A nanobody against a Helicobacter bizzozeronii competence protein

The starting design was a 112-residue nanobody, modeled against a mostly helical patch on a DNA transformation competence protein from Helicobacter bizzozeronii.

Target sequence: MLLPLKETQHHFVDFANQDKHYAIIQRADESITSNQALVRSLVGTYILNRESINHIDDQIRYESVRLQSSQKVWEVFENLVASKHSIYTNAKMDRDIKVINIALLKDSSAQNIASVQIVAKLFYEGKPTYEKRYHITLSYAFNTPKLDYEPMPKNPTGFEVNAYSIVELSPLKNP

Starting nanobody: EVQLVESGGGLVQAGGSLRLSCVASGISLSGHSLAWYRQPPGNERDWVATINKSGTEYADSVKGRFTVSRDNAKNTLYLQMNSLEPEDTATYYCWDASHLIWGQGTLVTVSS

Here is the predicted structure of the unmutated complex.
Amino acid sequence: MLLPLKETQHHFVDFANQDKHYAIIQRADESITSNQALVRSLVGTYILNRESINHIDDQIRYESVRLQSSQKVWEVFENLVASKHSIYTNAKMDRDIKVINIALLKDSSAQNIASVQIVAKLFYEGKPTYEKRYHITLSYAFNTPKLDYEPMPKNPTGFEVNAYSIVELSPLKNP
Amino acid sequence: EVQLVESGGGLVQAGGSLRLSCVASGISLSGHSLAWYRQPPGNERDWVATINKSGTEYADSVKGRFTVSRDNAKNTLYLQMNSLEPEDTATYYCWDASHLIWGQGTLVTVSS
Repeated sequence: MLLPLKETQHHFVDFANQDKHYAIIQRADESITSNQALVRSLVGTYILNRESINHIDDQIRYESVRLQSSQKVWEVFENLVASKHSIYTNAKMDRDIKVINIALLKDSSAQNIASVQIVAKLFYEGKPTYEKRYHITLSYAFNTPKLDYEPMPKNPTGFEVNAYSIVELSPLKNP
Repeated sequence: EVQLVESGGGLVQAGGSLRLSCVASGISLSGHSLAWYRQPPGNERDWVATINKSGTEYADSVKGRFTVSRDNAKNTLYLQMNSLEPEDTATYYCWDASHLIWGQGTLVTVSS
């Protein structure tokens, strides 16, 4: 009759191996579930930062997207923001995002792929105009973070989106 | 501090030309997606032209008359405006899509 020991604290294992790196803390007995939850949180936050527009903290969210995007993914997004269709340049328009679900695909040939559904609500002068559904497919990786000597590293997990596809689904009923 | 400063606006007769400049400080414009917008008196800000690594794009109303360009050595975005019409009267703004930054604007007035 062996009693299981409480696997109390494996989330400090990475603590001493990095200069100013703040490691992701994981419990060993929860590693698979905790890693998937962390990945869903990173994917969801990236999408919220990229797809939301509120004219309040857009620059902060925009910087996060830039730091967590490959050069190719970033250039496509930046070109869209600079285009005639950009809503970033219309102070009367806001876009609210709700993430409906995030599905992580396991072990697809060393590719990390997320399949995400969102609802986007577009507002003009504070009034809802349209509500649209999108399916997002993205690939991601965790790169070794480039440590700088700033007191707060900007991308400590090394999370990076390497491919990003967004497709509109069937339109929702107009408000 | 990061700033975009437009200059080169003024009063010009219809058919004339002006070159607008947008000088960046505190940030390099090299490789950025950049645009010109204009705000006619009493109206909303309208897109005029975009320049990025893939090329340039223009609003239909200015195609063939306006040319956007950049000089990375001077950290400057340009808008060459030819064959100006009274409808081109507006405050012209530069926009850096890489950092979501506007300039302060330069007024262009085209008299008939």

Numbering runs sequentially along each chain, without antibody conventions. All structures and binding effects here were computed, and none was checked by experiment.

The nanobody's CDR3 lay against the target's helices, with Leu100 touching target Asp58, Gln59, Tyr62 and Tyr88. From CDR1 and CDR2, Ser33 met target Glu78 and Asn79, and Lys53 paired with target Glu75. The framework reached the neighboring loop, including target Lys84, Thr89 and Lys92.

Trial 1. Changing binder serine 33 to threonine was predicted to be severely damaging. Serine had hydrogen-bonded to target Asn79 and, through its backbone, to Glu78. Threonine keeps the hydroxyl but adds a methyl branch near the backbone, which may have fitted badly. The complex could not be modeled reliably, and the starting design remained the running best.

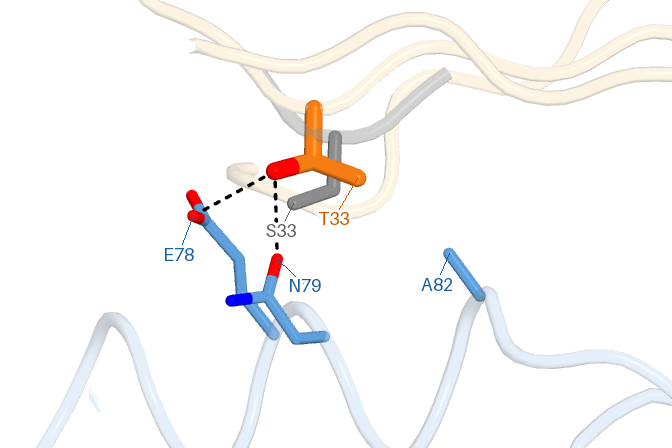
Serine 33 to threonine near target Glu78, Asn79 and Ala82, with the old side chain gray, the new one orange and target residues blue. The close-ups each come from a single predicted structure, whose polar contacts are dashed; the text goes by what most predictions agree on, which may be fewer bonds.

Trial 2. Binder serine 54 to lysine, with leucine 100 to glutamine, was strongly disfavored by the calculation. Ser54 had only grazed target Asn79, whereas Leu100 had rested against Tyr62 and Tyr88. A polar amide may suit those rings poorly, but no dependable placement emerged, and either substitution could have been responsible.

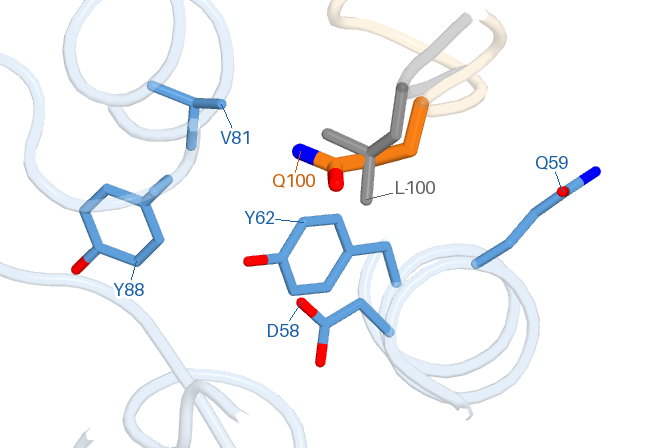
Leucine 100 to glutamine, with target Asp58, Gln59, Tyr62, Val81 and Tyr88.

Trial 3. Binder serine 33 to alanine gave a better predicted binder. Alanine gave up the hydrogen bond to target Asn79 but kept the backbone bond and close contact with Glu78. The hydroxyl thus seemed dispensable, perhaps because its bond did not repay the cost of shedding water. This design became the running best.

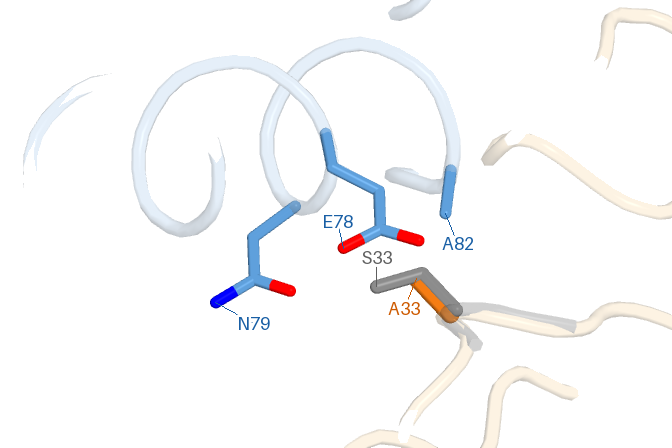
Serine 33 to alanine, beside target Glu78, Asn79 and Ala82.

Trial 4. Binder threonine 50 to leucine and alanine 97 to valine were together predicted to be highly damaging. Thr50 had hydrogen-bonded to the backbone of target Ala82, and Ala97 had nestled against Val81 and Ala82. Both replacements added bulk near the same target residue, so crowding was plausible, although the model was too uncertain to show it.

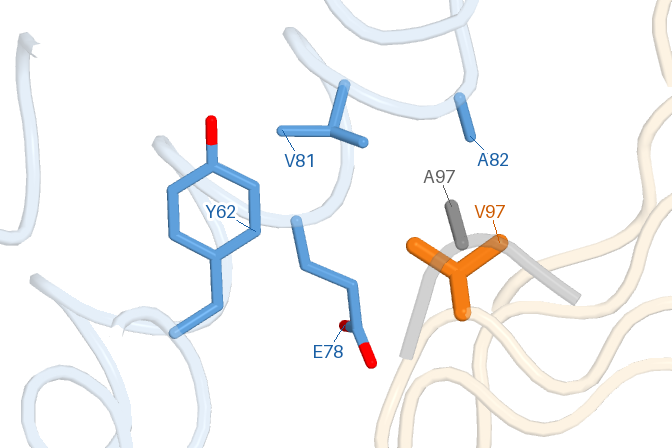
Alanine 97 to valine, with target Tyr62, Glu78, Val81 and Ala82.

Trial 5. Binder lysine 53 to arginine, combined with serine 98 to lysine, made a much poorer predicted binder. Lys53 had formed a salt bridge with target Glu75, and Ser98 a hydrogen bond with Glu78. Positive side chains might seem natural partners for those glutamates, but charge matching was evidently not enough, and the nanobody found no convincing position.

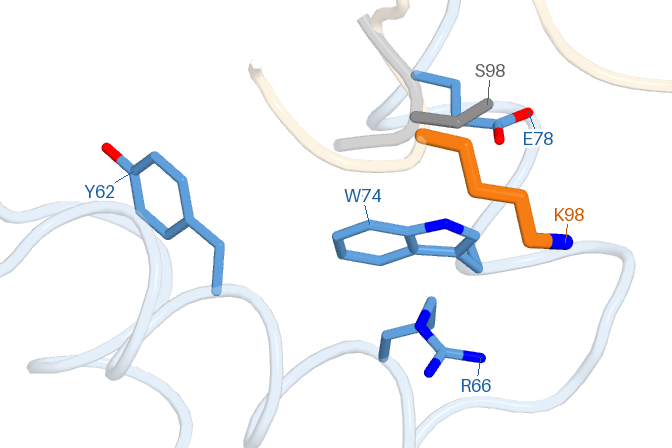
Serine 98 to lysine, near target Tyr62, Arg66, Trp74 and Glu78.

Trial 6. Binder tryptophan 95 to phenylalanine, with histidine 99 to arginine, was predicted to be advantageous. The smaller ring kept its contact with target Thr89 and added Val81. In the running best, His99 had only brushed target Gln59 and Tyr62. Arginine made a backbone hydrogen bond to Gln59 and a salt bridge to Glu63, lying along target Arg66 despite their shared charge. Elsewhere, an unfavorable approach between binder Asp96 and target Glu78 disappeared. Either substitution could have helped, and both entered the running best.

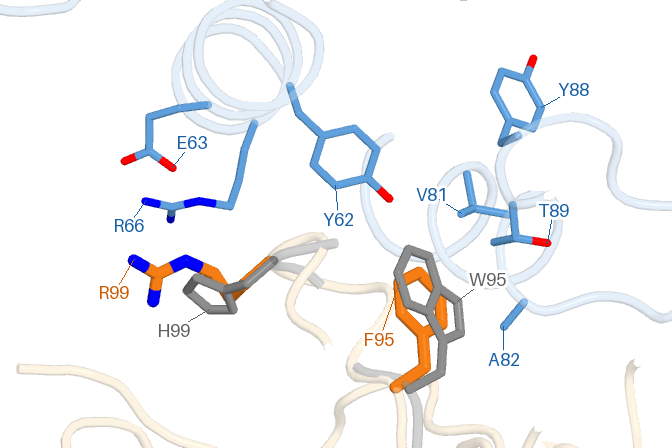
Tryptophan 95 to phenylalanine and histidine 99 to arginine, with target Tyr62, Glu63, Arg66, Val81, Ala82, Tyr88 and Thr89.

Trial 7. The calculation strongly disfavored binder arginine 99 to leucine together with leucine 100 to valine. Leu99 lost the salt bridge to target Glu63 and scarcely reached Gln59. The shorter Val100 still touched Tyr62 and made a backbone bond to Gln59, but no longer rested against Asp58 or Gln59. Losing both charge pairing and surface coverage probably loosened CDR3.

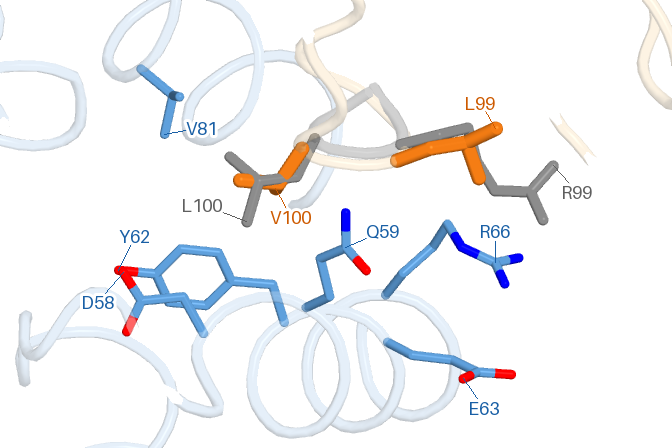
Arginine 99 to leucine and leucine 100 to valine, with target Asp58, Gln59, Tyr62, Glu63, Arg66 and Val81.

Trial 8. Binder arginine 99 to lysine yielded a poorer predicted binder. Lysine preserved the salt bridge to target Glu63 and stayed near the positive Arg66, but lost the close contact with Arg66 and the backbone bond to Gln59. This suggested that arginine offered more than charge, perhaps through its broad, flat guanidinium group.

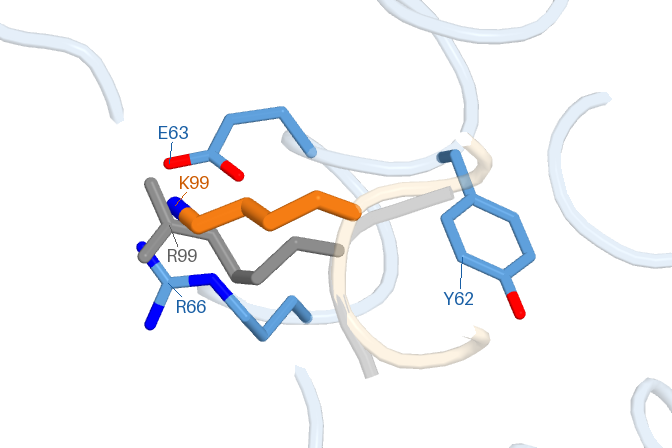
Arginine 99 to lysine, beside target Tyr62, Glu63 and Arg66.

Trial 9. Binder serine 98 to asparagine, with leucine 100 to phenylalanine, was favored by the calculation. Asn98 lost serine's side-chain bond to target Trp74 but kept the backbone one, and it lay against Glu78 while still hydrogen-bonding to it. Phe100 retained leucine's contacts with target Asp58, Gln59 and Tyr62 and also reached Val81 and Tyr88, plausibly filling this partly aromatic hollow better. The pair joined the running best, their separate contributions unresolved.

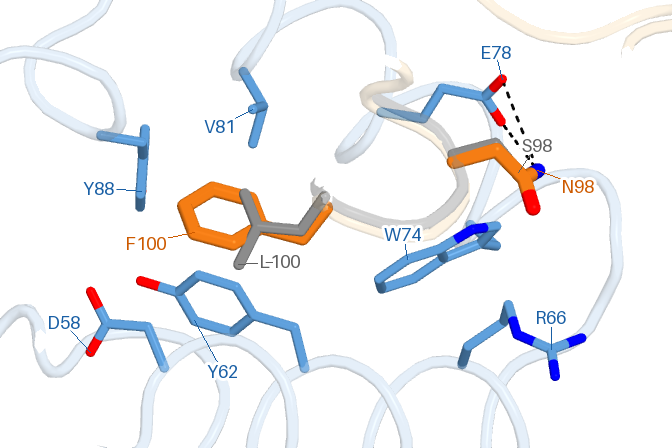
Serine 98 to asparagine and leucine 100 to phenylalanine, with target Asp58, Tyr62, Arg66, Trp74, Glu78, Val81 and Tyr88.

Trial 10. Binder alanine 33 to leucine, alongside phenylalanine 100 to tyrosine, was predicted to be very damaging. Ala33 had sat close against target Glu78, and Phe100 among Tyr62, Val81 and Tyr88. Extra bulk at the first site or a buried hydroxyl at the second could have been costly, but without a trustworthy arrangement the cause stayed open.

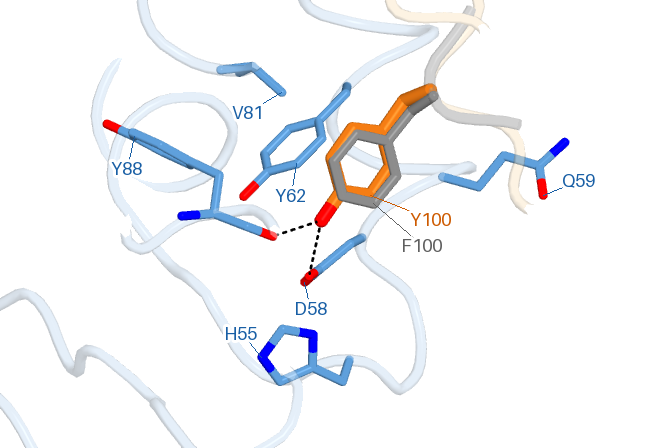
Phenylalanine 100 to tyrosine, with target His55, Asp58, Gln59, Tyr62, Val81 and Tyr88.

Trial 11. Binder alanine 33 to tyrosine was disfavored by the calculation. Tyrosine kept the interactions with target Glu78 and extended to Asn79 and Ala82. However, binder Asn52 lost a hydrogen bond to Asn79, and binder Ala97 lost contact with Glu78. The ring apparently gained its contacts at its neighbors' expense. Size alone could not explain this position, since the smaller threonine had cost more, albeit in an earlier design.

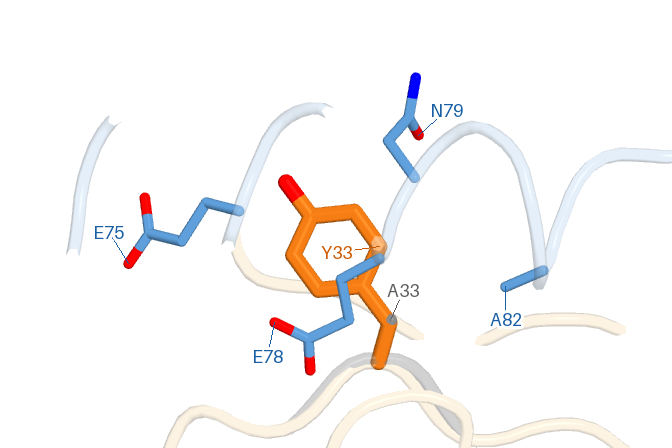
Alanine 33 to tyrosine, near target Glu75, Glu78, Asn79 and Ala82.

Trial 12. Binder alanine 97 to leucine produced a far poorer predicted binder. Alanine had touched target Glu78, Val81 and Ala82, whereas leucine touched only Val81. Framework contacts rearranged, with binder Tyr37 losing its hydrogen bond to target Thr89, and binder Ala33 lost its backbone bond to Glu78. The larger side chain seemed to wedge a close-fitting interface out of place.

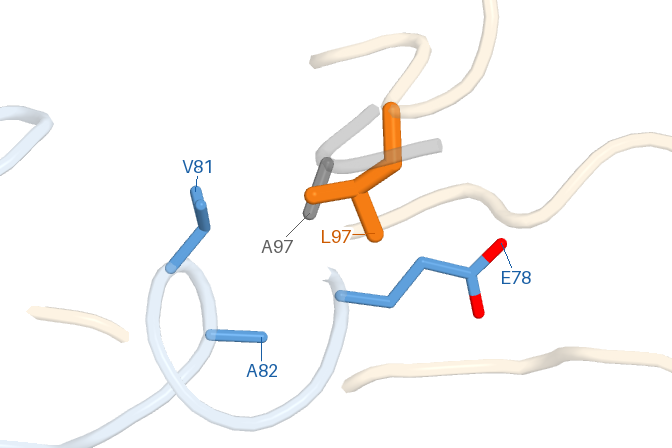
Alanine 97 to leucine, against target Glu78, Val81 and Ala82.

Trial 13. Binder alanine 33 to isoleucine, plus phenylalanine 100 to isoleucine, was heavily disfavored by the calculation. Ile33 added contacts with target Asn79 and Ala82, while Ile100 left Asp58, Gln59 and Tyr88 for Trp74 and Phe77. The nanobody shifted, and its Thr50 and Asn52 lost their hydrogen bonds to the target. Either branched side chain might have driven the movement.

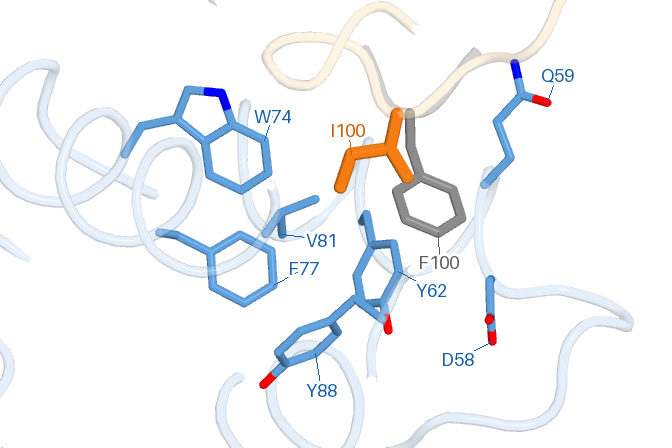
Phenylalanine 100 to isoleucine, with target Asp58, Gln59, Tyr62, Trp74, Phe77, Val81 and Tyr88.

Trial 14. Binder asparagine 52 to aspartate and phenylalanine 95 to leucine were jointly predicted to be severely damaging. Asn52 had hydrogen-bonded to target Asn79, and Phe95 had covered Val81 and Thr89. Aspartate brought negative charge toward an acidic helix, and leucine removed a flat ring. Both were plausible costs, but the binding geometry was too uncertain to distinguish them.

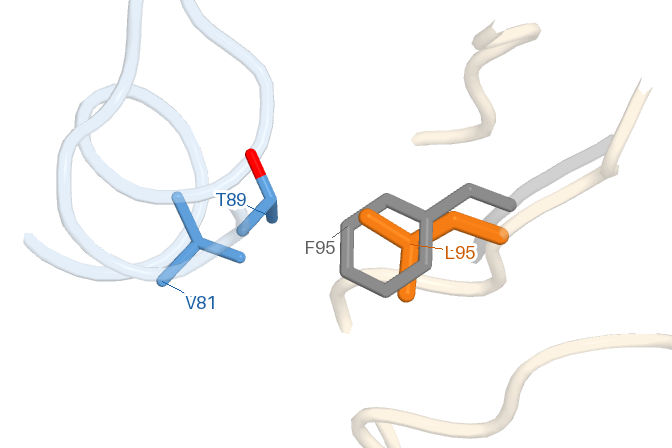
Phenylalanine 95 to leucine, beside target Val81 and Thr89.

Trial 15. Binder threonine 50 to leucine, now alone, was predicted to be tolerated, with essentially no change. Leucine lost the hydrogen bond to the backbone of target Ala82 and only skimmed that residue. Binder Trp47 took up a bond to the same backbone and touched Ser83, possibly compensating. This pointed toward Val97 as the problem in trial 4, although the surrounding design had since changed. The running best kept threonine.

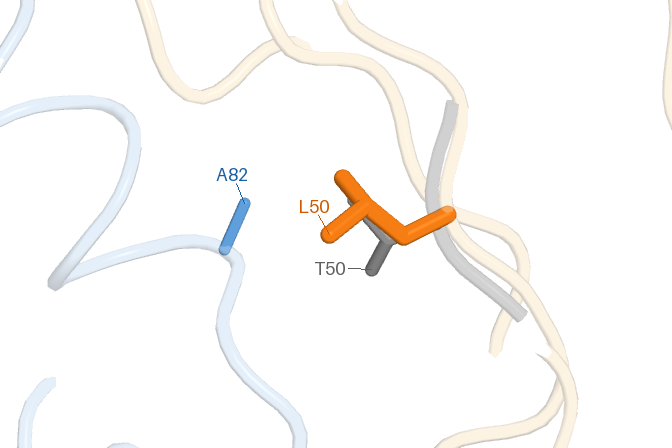
Threonine 50 to leucine, next to target Ala82.

The best design overall came from trial 9, carrying Ala33, Phe95, Asn98, Arg99 and Phe100. It was a much better predicted binder than the start, with a confidently modeled interface.

Final nanobody: EVQLVESGGGLVQAGGSLRLSCVASGISLSGHALAWYRQPPGNERDWVATINKSGTEYADSVKGRFTVSRDNAKNTLYLQMNSLEPEDTATYYCFDANRFIWGQGTLVTVSS

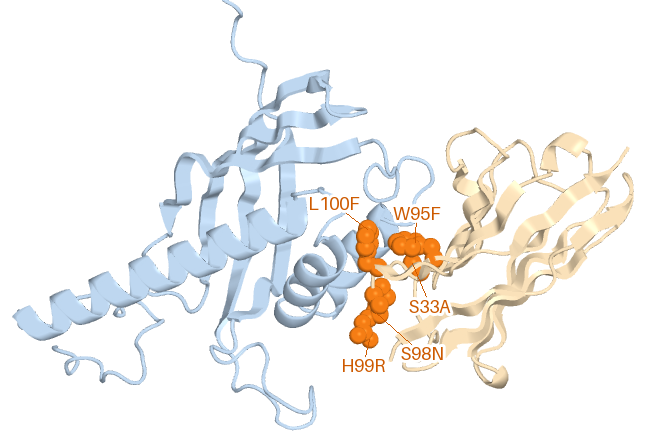
The final complex, with the target pale blue, the binder pale orange and side chains that differ from the start as orange spheres.

Against this target, the predictions favored small side chains where the binder approached most closely, namely alanine at 33 against target Glu78 and alanine at 97 against Val81 and Ala82. They favored arginine over lysine at binder position 99, facing target Glu63 and Arg66. As parts of paired substitutions, they also favored phenylalanine at 95 over target Val81 and Thr89, a neutral hydrogen-bonding asparagine at 98 beside Glu78, and phenylalanine at 100 among Tyr62, Val81 and Tyr88.

Around that core, the modeled interface retained binder Asn52 and Lys53 against target Asn79 and Glu75, along with the untested framework contacts of Tyr37, Glu44, Trp47 and Trp102. Position 50 accepted either threonine or leucine. The predictions argued most directly against threonine or tyrosine at 33 and leucine at 97, and more tentatively against polar or smaller branched side chains at 100. Throughout, extra contacts brought no predicted benefit when they disturbed the fit at position 33 and along CDR3.